Questions at the Surface of a Dihydrofolate Reductase

The surface in question runs along neighbouring strands of the target and over the loops beside them. It mixes greasy side chains with charged ones, and its strand edges offer backbone groups for hydrogen bonding. The protein is dihydrofolate reductase from Erysipelothrix, an enzyme that uses NADPH to reduce dihydrofolate to tetrahydrofolate. The binder is a minibinder of 68 residues, which covers this surface with a long loop and the helix that follows it, helix 2.

Everything said here about structure and binding is computed, resting on a model's own scoring of the interface, and nothing has been measured.

The target sequence: MITCIAAMNQYGTIGRDGVMPWHSSEDLKHFKSYTMGKDLCMGRVTYEGLPQKLRGRNIHVITTDTTYPNSIQDINAFFKTYKNSEKECVVCGGGTIYELLLPICDKLVLSFIKDNDVIGDTYFPSFSINEFRIKEMREFKEYNLVIYERVI

The starting binder, our first parent sequence: MDKKVPVRVDGEVVLVSKKELIDIMKETGVLAPDFDSDENYSDETIKLLVNLAKRDGNEEVLEKIKKR

The two are predicted to dock like this:
């Protein structure tokens, strides 16, 4: 199973000048809880911005830099092991990585941050109801959780 | 009990029933058929659902909302 996890505002803004333009302790807690014990996949910028306390995760980095010890060099071969498998790989961004991997994701776990209207420079990629539909939605104080499943 | 909320669709303000919105979204495929409805969703959460329909380009949902 291949899952995208992302946080954004109502416009789909995920970043501005390389950073998230909001702060939500509820969403950070959700991210830490969801990713615990799982394989993660991300770009270099996202990896370098991670808190150092992400114990209990196996992190893989998509980068052209072959000196990176945990790099993914063959995306198709890497993600083949997660297709038709109960094992989950969680795609954690950034925007270029979401755009690259969205076509192969089975599930989207999206947080919509409340009370944020920032116009950013990085957005979560567009998708259609022919690709994903909303399976579940939950309200929290700081964000809404929306879980999408791929339409078969 | 089916409270209507004001939402902006294509620059117009439309009053929409929470129950009717969820029914439309299941019918058009925006929501899964087994989506667990919470009739107590806040007005802000209903506005989020409408904005998601706009972003996803679902014209059928928007048309059905306007026809009300």
């Amino acid at each position: 199973m291949i899952t995208c996890i992302a946080a954004m505002n109502q416009y789909g803004t995920i970043g501005r000048d390389g950073v998230m333009p909001w702060h939500s302790s509820e969403d950070l807690k959700h991210f830490k809880s969801y990713t615990m014990g799982k394989d993660l996949c991300m770009g270099r910028v996202t990896y370098e911005g991670l808190p150092q306390k992400l114990r209990g995760r196996n992190i893989h980095v998509i980068t052209t830099d072959t000196t990176y010890p945990n790099s993914i060099q063959d995306i198709n071969a890497f993600f083949k092991t997660y297709k038709n498998s109960e094992k989950e790989c969680v795609v954690c961004g950034g925007g270029t990585i979401y755009e690259l991997l969205l076509p192969i994701c089975d599930k989207l776990v999206l947080s919509f941050i409340k009370d944020n209207d920032v116009i950013g420079d990085t957005y979560f990629p567009s998708f259609s109801i022919n690709e994903f539909r909303i399976k579940e939605m939950r309200e929290f104080k700081e964000y809404n959780l929306v879980i999408y499943e791929r339409v078969i | 009990m089916d409270k209507k909320v004001p939402v902006r669709v294509d620059g117009e303000v439309v009053l929409v029933s929470k129950k009717e919105l969820i029914d439309i979204m299941k019918e058009t495929g925006v929501l899964a058929p087994d989506f667990d409805s919470d009739e107590n969703y806040s007005d802000e959460t209903i506005k989020l659902l409408v904005n998601l329909a706009k972003r996803d380009g679902n014209e059928e949902v928007l048309e059905k909302i306007k026809k009300r």

On the target, I134, K135 and M137 lie along one strand, with E139 at its far end. F112 and N144 sit on nearby strands, and F127, S128 and I129 form a loop. In the binder, V30 to S42 belong to the long loop, and T45, L48, L49 and L52 lie on helix 2. Each mutant below is compared with the parent sequence of its moment, and a mutant replaces that parent only where the text says so.

Problem: Two neighbours on helix 2 change together, L to V at position 48 and L to Y at position 49. In the parent sequence, L48 rests against the target's F112 and N144, while L49 covers M137. Can a smaller side chain and a larger aromatic one share this stretch?

Solution: The mutant is a poorer predicted binder, and the parent sequence stays. V48 now meets M137 and N144 but not F112, and Y49 still covers M137. The binder's Y41 and T45 both lose their contact with M137. Perhaps the bulkier tyrosine crowds them out, though the pair alone cannot show which mutation is at fault.

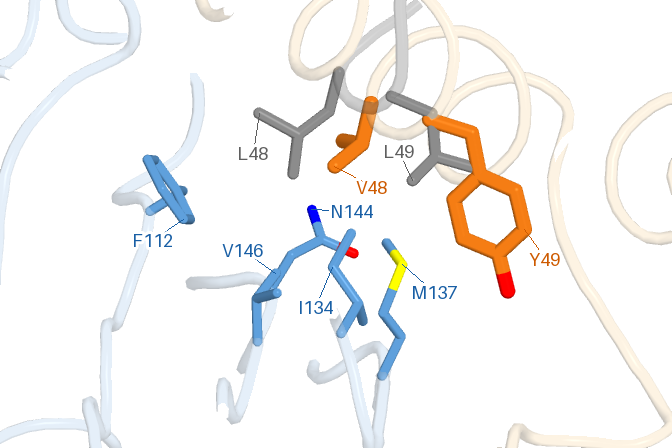
The old side chains are gray, the new ones orange and the target's residues blue in this close-up of L to V at position 48 and L to Y at position 49, with F112, I134, M137, N144 and V146. The close-ups each come from a single predicted structure, whose polar contacts are dashed; only those that persist from model to model count as bonds in the text.

Problem: Now the loop takes two mutations, L to M at position 31 and F to R at position 35. L31 lies on the target's I134, and F35 spreads over I134, K135, E136 and M137. What happens when a positive charge replaces the ring?

Solution: The predicted effect is strongly negative, so the parent sequence is kept. The model no longer finds a placement it trusts, and no new contacts can be read. Arginine would bring its charge close to the target's K135 and give up an aromatic surface, which may be the larger problem, but the two mutations are not separated here.

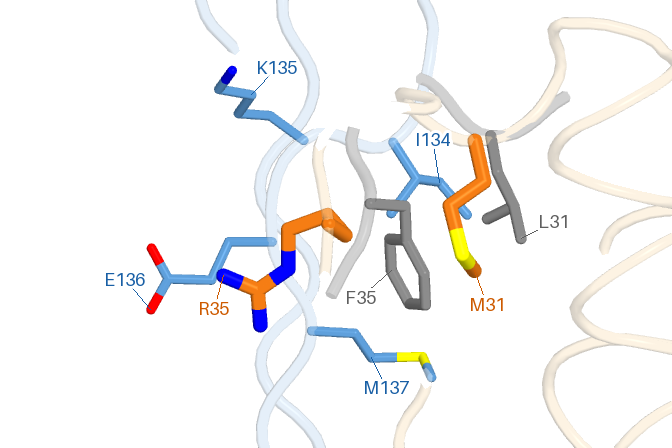
Close-up of L to M at position 31 and F to R at position 35, with the target's I134, K135, E136 and M137.

Problem: Beyond helix 2, N58 only grazes the target's I129. Does N to V at position 58 turn a polar near-miss into a useful greasy contact?

Solution: The modelled interaction is essentially unchanged, and the parent sequence remains. V58 does settle against I129, but the binder's V30 lets go of that same residue. One nonpolar contact seems to be traded for another, which would fit the level result.

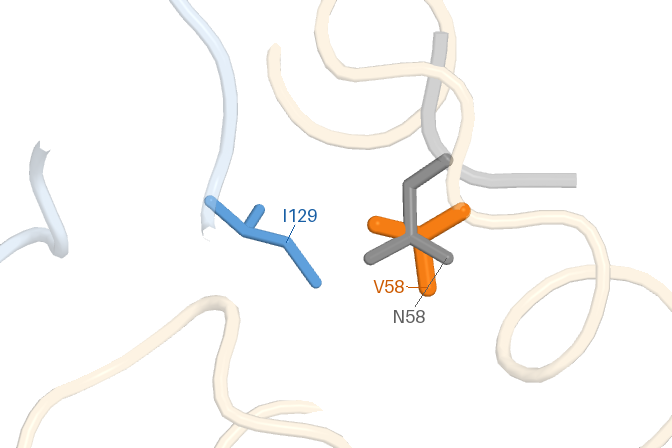
Close-up of N to V at position 58, with the target's I129.

Problem: Consider L to M at position 31 together with T to E at position 45. L31 covers the target's I134. T45 touches M137 and hydrogen-bonds to E139 and N144. Is a longer, negatively charged side chain welcome at the start of the helix?

Solution: This mutant is predicted to bind more weakly, and it is not carried forward. M31 still covers I134, and E45 still touches M137, but it loses both hydrogen bonds and sits near E139, another negative charge. The backbone hydrogen bond from S42 to E139 also disappears, while E44 comes to rest against E139. Repulsion between like charges is a plausible cause, with M31 as a possible contributor.

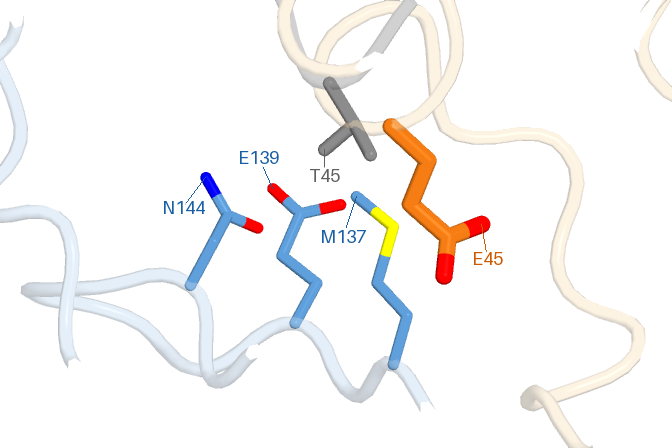
Close-up of T to E at position 45, with the target's M137, E139 and N144.

Problem: What if both mutations keep to polar side chains, A to N at position 32 and S to H at position 42? A32 lies against the target's R133 and K135 and pairs backbone to backbone with I134. S42 hydrogen-bonds to E139 through both its backbone and its side chain.

Solution: The mutant is predicted to bind far worse, so the parent sequence holds its place. Yet N32 and H42 keep all of those contacts, and H42 adds packing against E139. Elsewhere E44 gains contact with K114, and T45 loses its hydrogen bond to N144. The contacts do not explain so large a drop, nor do they say which mutation is responsible.

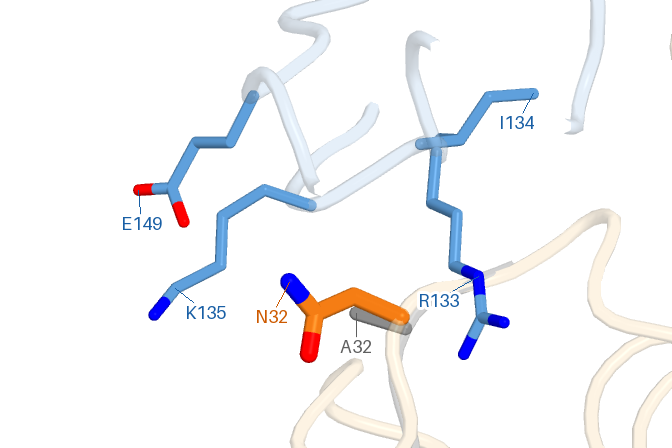
Close-up of A to N at position 32, with the target's R133, I134, K135 and E149.

Problem: F35 covers I134, K135, E136 and M137 on the target. Would a still larger aromatic ring do better, with F to W at position 35 as the only mutation?

Solution: The modelled interaction gets weaker, and the parent sequence stands. W35 keeps all four contacts and even hydrogen-bonds to the backbone of I134. Around it, however, Y41 leaves M137, S42 loses its backbone hydrogen bond to E139, and T45 loses its hydrogen bond to N144. E44 forms a salt bridge with K114 but also nears E139, a like charge. The extra bulk may disturb these neighbours.

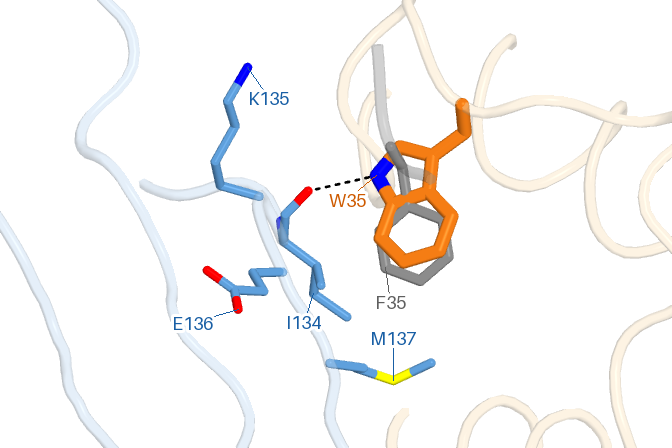
Close-up of F to W at position 35, with the target's I134, K135, E136 and M137.

Problem: F to R at position 35 returns, now beside D to Y at position 34. D34 makes a salt bridge with the target's K135, and F35 covers that lysine as well as I134, E136 and M137. Does arginine fare better with a tyrosine next to it?

Solution: It does not: the predicted effect is again strongly negative, and the parent sequence is retained. The model gives no dependable placement, so the new contacts stay unknown. The pair removes a negative charge near K135 and adds a positive one, a likely mismatch. Both mutants carrying R35 fail badly in the model, though each has a second mutation.

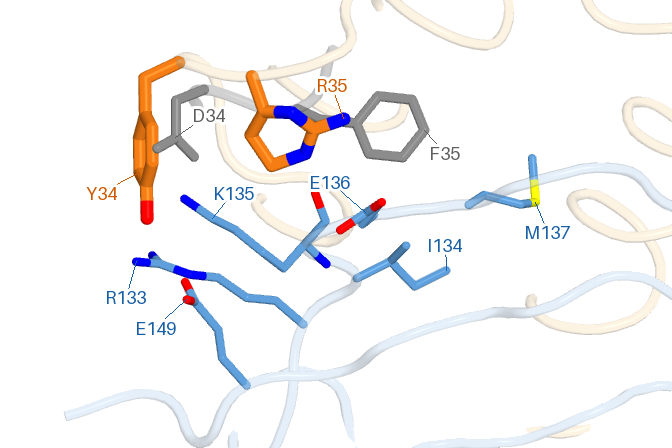
Close-up of D to Y at position 34 and F to R at position 35, laid onto the earlier design's pose, with the target's R133, I134, K135, E136, M137 and E149.

Problem: Further along helix 2, L52 rests against the target's F112. Can L to E at position 52 find polar partners there instead?

Solution: It finds one, yet it is a poorer predicted binder, and the parent sequence continues. E52 touches I134 and hydrogen-bonds to Y148. The side chains of R55 and D56 gain hydrogen bonds to the backbones of F127 and I129, and D56 also touches S128. Against this, L48 leaves F112 and T45 loses its hydrogen bond to N144. The likely cost is placing a charge where a greasy side chain met a greasy surface.

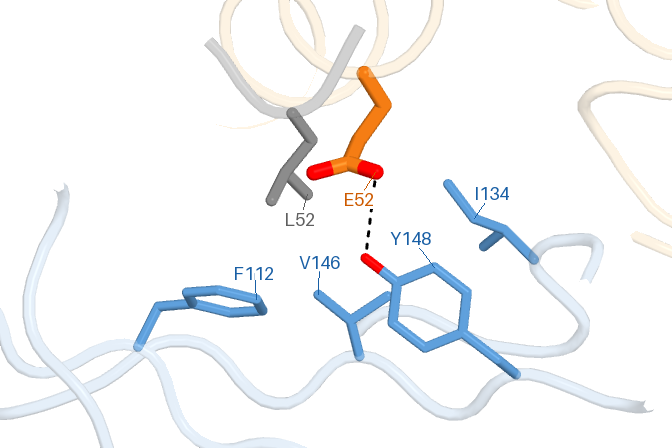
Close-up of L to E at position 52, with the target's F112, I134, V146 and Y148.

Problem: L to V at position 48 comes back, this time alone. L48 touches the target's F112 and N144. How much does the smaller side chain matter by itself?

Solution: Hardly at all, since the mutant is predicted to bind about as well as the parent sequence, which is kept. V48 gives up both old contacts and meets M137 instead. It stays nonpolar, which may be enough here. The result also shifts suspicion for the earlier double mutant towards Y49, or towards the two mutations in combination.

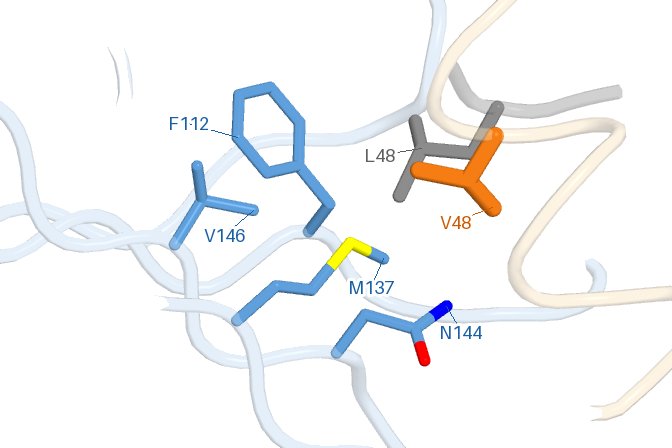
Close-up of L to V at position 48, with the target's F112, M137, N144 and V146.

Problem: With the same L48 and the same contacts to F112 and N144, what does a charge do? The mutation is L to E at position 48.

Solution: Here the mutant is predicted to bind worse, and the parent sequence is unchanged. E48 lies against F112 and M137, both nonpolar. D36 gains a salt bridge with R138 and a backbone pairing with K135, though it also nears E136, a like charge. Y41 loses M137, and S42 and T45 lose hydrogen bonds to E139 and N144 respectively. Since valine is tolerated, the negative charge is a more likely culprit than the loss of leucine's exact shape.

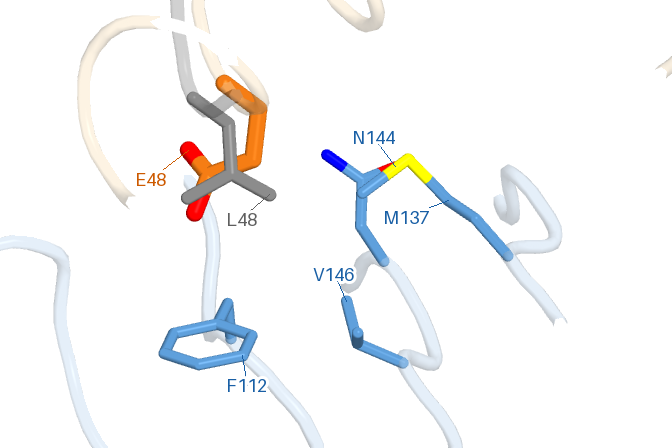
Close-up of L to E at position 48, with the target's F112, M137, N144 and V146.

Problem: P33, in the loop, scarcely reaches the target's R133. Does P to R at position 33 gain or lose anything?

Solution: Neither, to any clear degree: the predicted binding is much the same, and the parent sequence stays. R33 makes no lasting contact with the target. Because the proline contributed so little contact, there was probably little to lose.

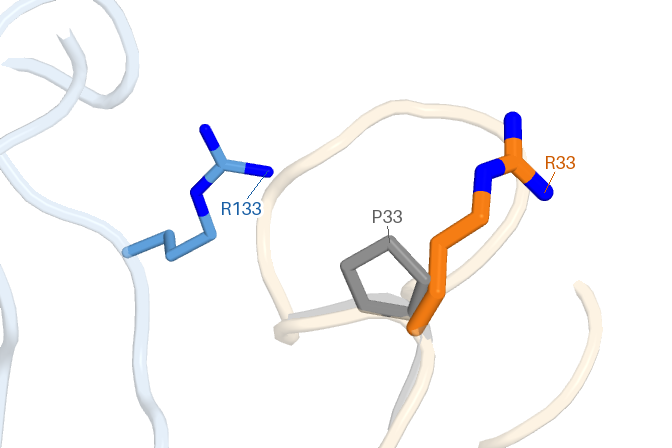
Close-up of P to R at position 33, with the target's R133.

Problem: Near the end of helix 2, R55 lightly brushes the target's M8, G12, F112, F127 and Y148. Can R to Y at position 55 make something firmer of this?

Solution: The predicted change is negligible, so the parent sequence is not replaced. Y55 does hydrogen-bond to the backbone of Q10, while L52 reaches I134 and D56 touches S128. The contacts do not show why these additions bring no clear benefit.

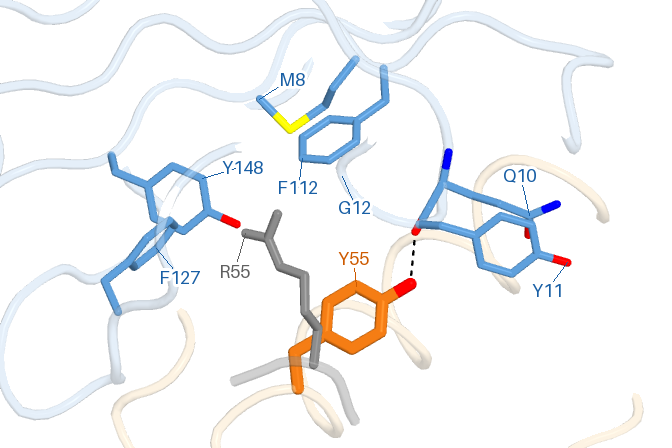
Close-up of R to Y at position 55, with the target's M8, Q10, Y11, G12, F112, F127 and Y148.

Problem: D56 skims the target's F127 and S128, and N58 skims I129. What follows from D to M at position 56 with N to A at position 58?

Solution: The modelled interaction gets much stronger, and this mutant becomes the new parent sequence. M56 lies against F127, S128, I129 and Y148, and its backbone pairs with that of I129. A58 still only grazes I129, while N51 gains a hydrogen bond to the backbone of Q10. A long nonpolar side chain suits this largely greasy pocket better than a charged one, which probably helps, but the share owed to A58 is not isolated.

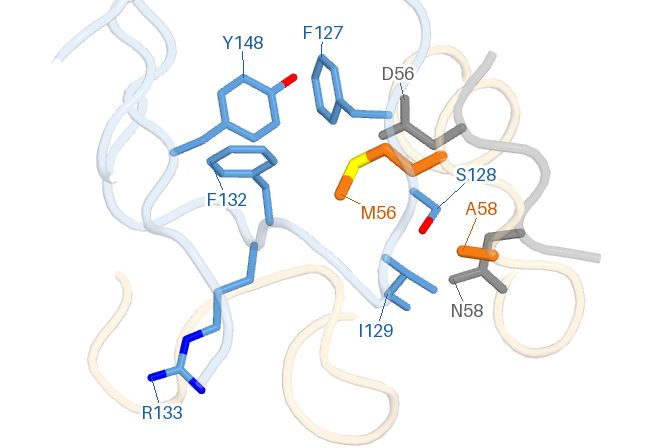
Close-up of D to M at position 56 and N to A at position 58, with the target's F127, S128, I129, F132, R133 and Y148.

Problem: In this new parent sequence, Y41 rests on the target's M137 and its side chain hydrogen-bonds to the backbone of the same residue. Is Y to W at position 41 worth the risk to that bond?

Solution: The mutant is a better predicted binder, and it becomes the parent sequence in turn. W41 loses the hydrogen bond but keeps its hold on M137. D36 now pairs through its backbone with K135 and M137, while T45 leaves M137. D34 comes near E149, a like charge, and E44 moves away from another, D115. The larger aromatic surface may repay the lost bond.

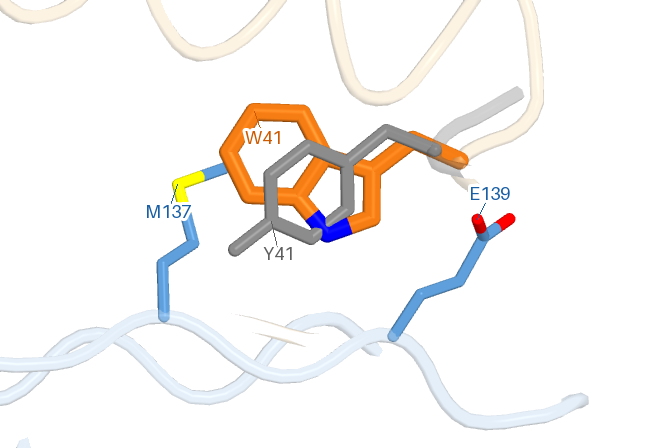
Close-up of Y to W at position 41, with the target's M137 and E139.

Problem: A32 touches the target's R133 and K135 and pairs backbone to backbone with I134. If A to G at position 32 removes the side chain, does the binding suffer?

Solution: Not noticeably in the prediction, and the parent sequence is kept. G32 loses the side-chain contacts but retains the backbone pairing, which may be what counts most here. D34 loses its salt bridge with K135, and also its uneasy closeness to E149.

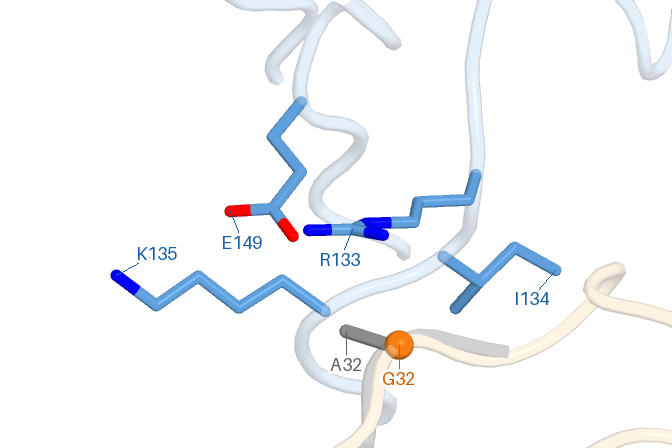
Close-up of A to G at position 32, with the target's R133, I134, K135 and E149.

Problem: L to T at position 31 now joins R to Y at position 55. L31 covers the target's I134, and the side chain of R55 hydrogen-bonds to the backbone of Q10. Can the binder spare both?

Solution: The mutant is predicted to bind far more weakly, and the parent sequence remains. No trustworthy placement emerges, so there are no new contacts to read. Threonine is smaller and more polar than leucine, a likely handicap against I134. Y55 alone made little difference in the starting binder, but that does not clear it in this later parent.

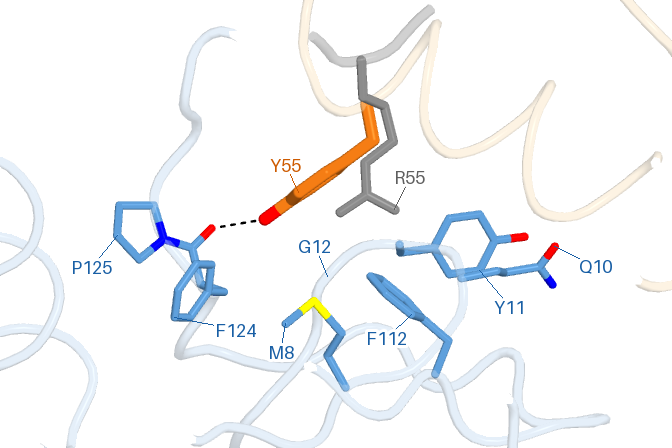
Close-up of R to Y at position 55, with the target's M8, Q10, Y11, G12, F112, F124 and P125.

The best design overall is therefore the parent sequence that carries M56, A58 and W41. It is predicted to bind far better than the starting binder.

The final binder: MDKKVPVRVDGEVVLVSKKELIDIMKETGVLAPDFDSDENWSDETIKLLVNLAKRMGAEEVLEKIKKR

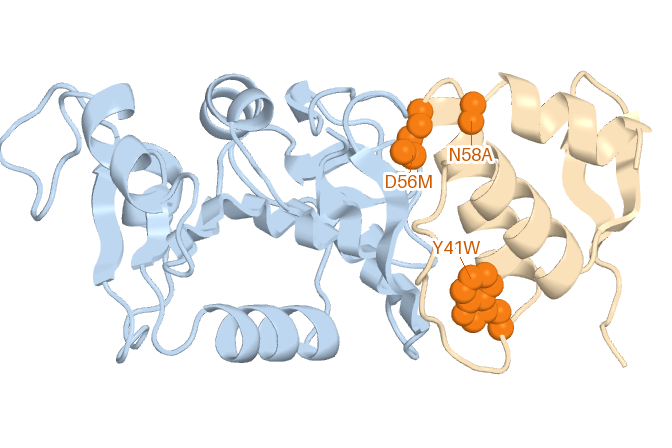
The whole final complex, with the target in pale blue, the binder in pale orange and the side chains that differ from the start shown as orange spheres.

What does this target want from a binder? Along the strand from I134 to M137, the predictions favor phenylalanine at position 35: tryptophan alone is poorer, and arginine fails in both pairs that contain it. Leucine at position 31 is the cautious choice over I134, although its replacements were only tried alongside other mutations. At position 41, a large aromatic side chain against M137 is favored, tryptophan above tyrosine.

On helix 2, positions 48 and 52 call for nonpolar side chains. Valine serves about as well as leucine at 48, while glutamate is poorer at either position. Leucine also looks safer than tyrosine at 49, though tyrosine was seen only with V48. At position 45, threonine can hydrogen-bond to E139 and N144, and glutamate is best avoided beside E139, with the caution that M31 came with it.

At the end of the helix, methionine at 56 with alanine at 58 is strongly favored against the loop from F127 to I129, as a pair. Positions 33 and 58 tolerate some change, as does 55 in the starting binder. Position 32 accepts glycine, which keeps the backbone pairing with I134, but asparagine there together with histidine at 42 is a costly combination whose cause remains open. Above all, the predictions favor greasy side chains over the greasy patches, and they warn that a new hydrogen bond does not by itself make up for a misplaced charge or a ring that is too large.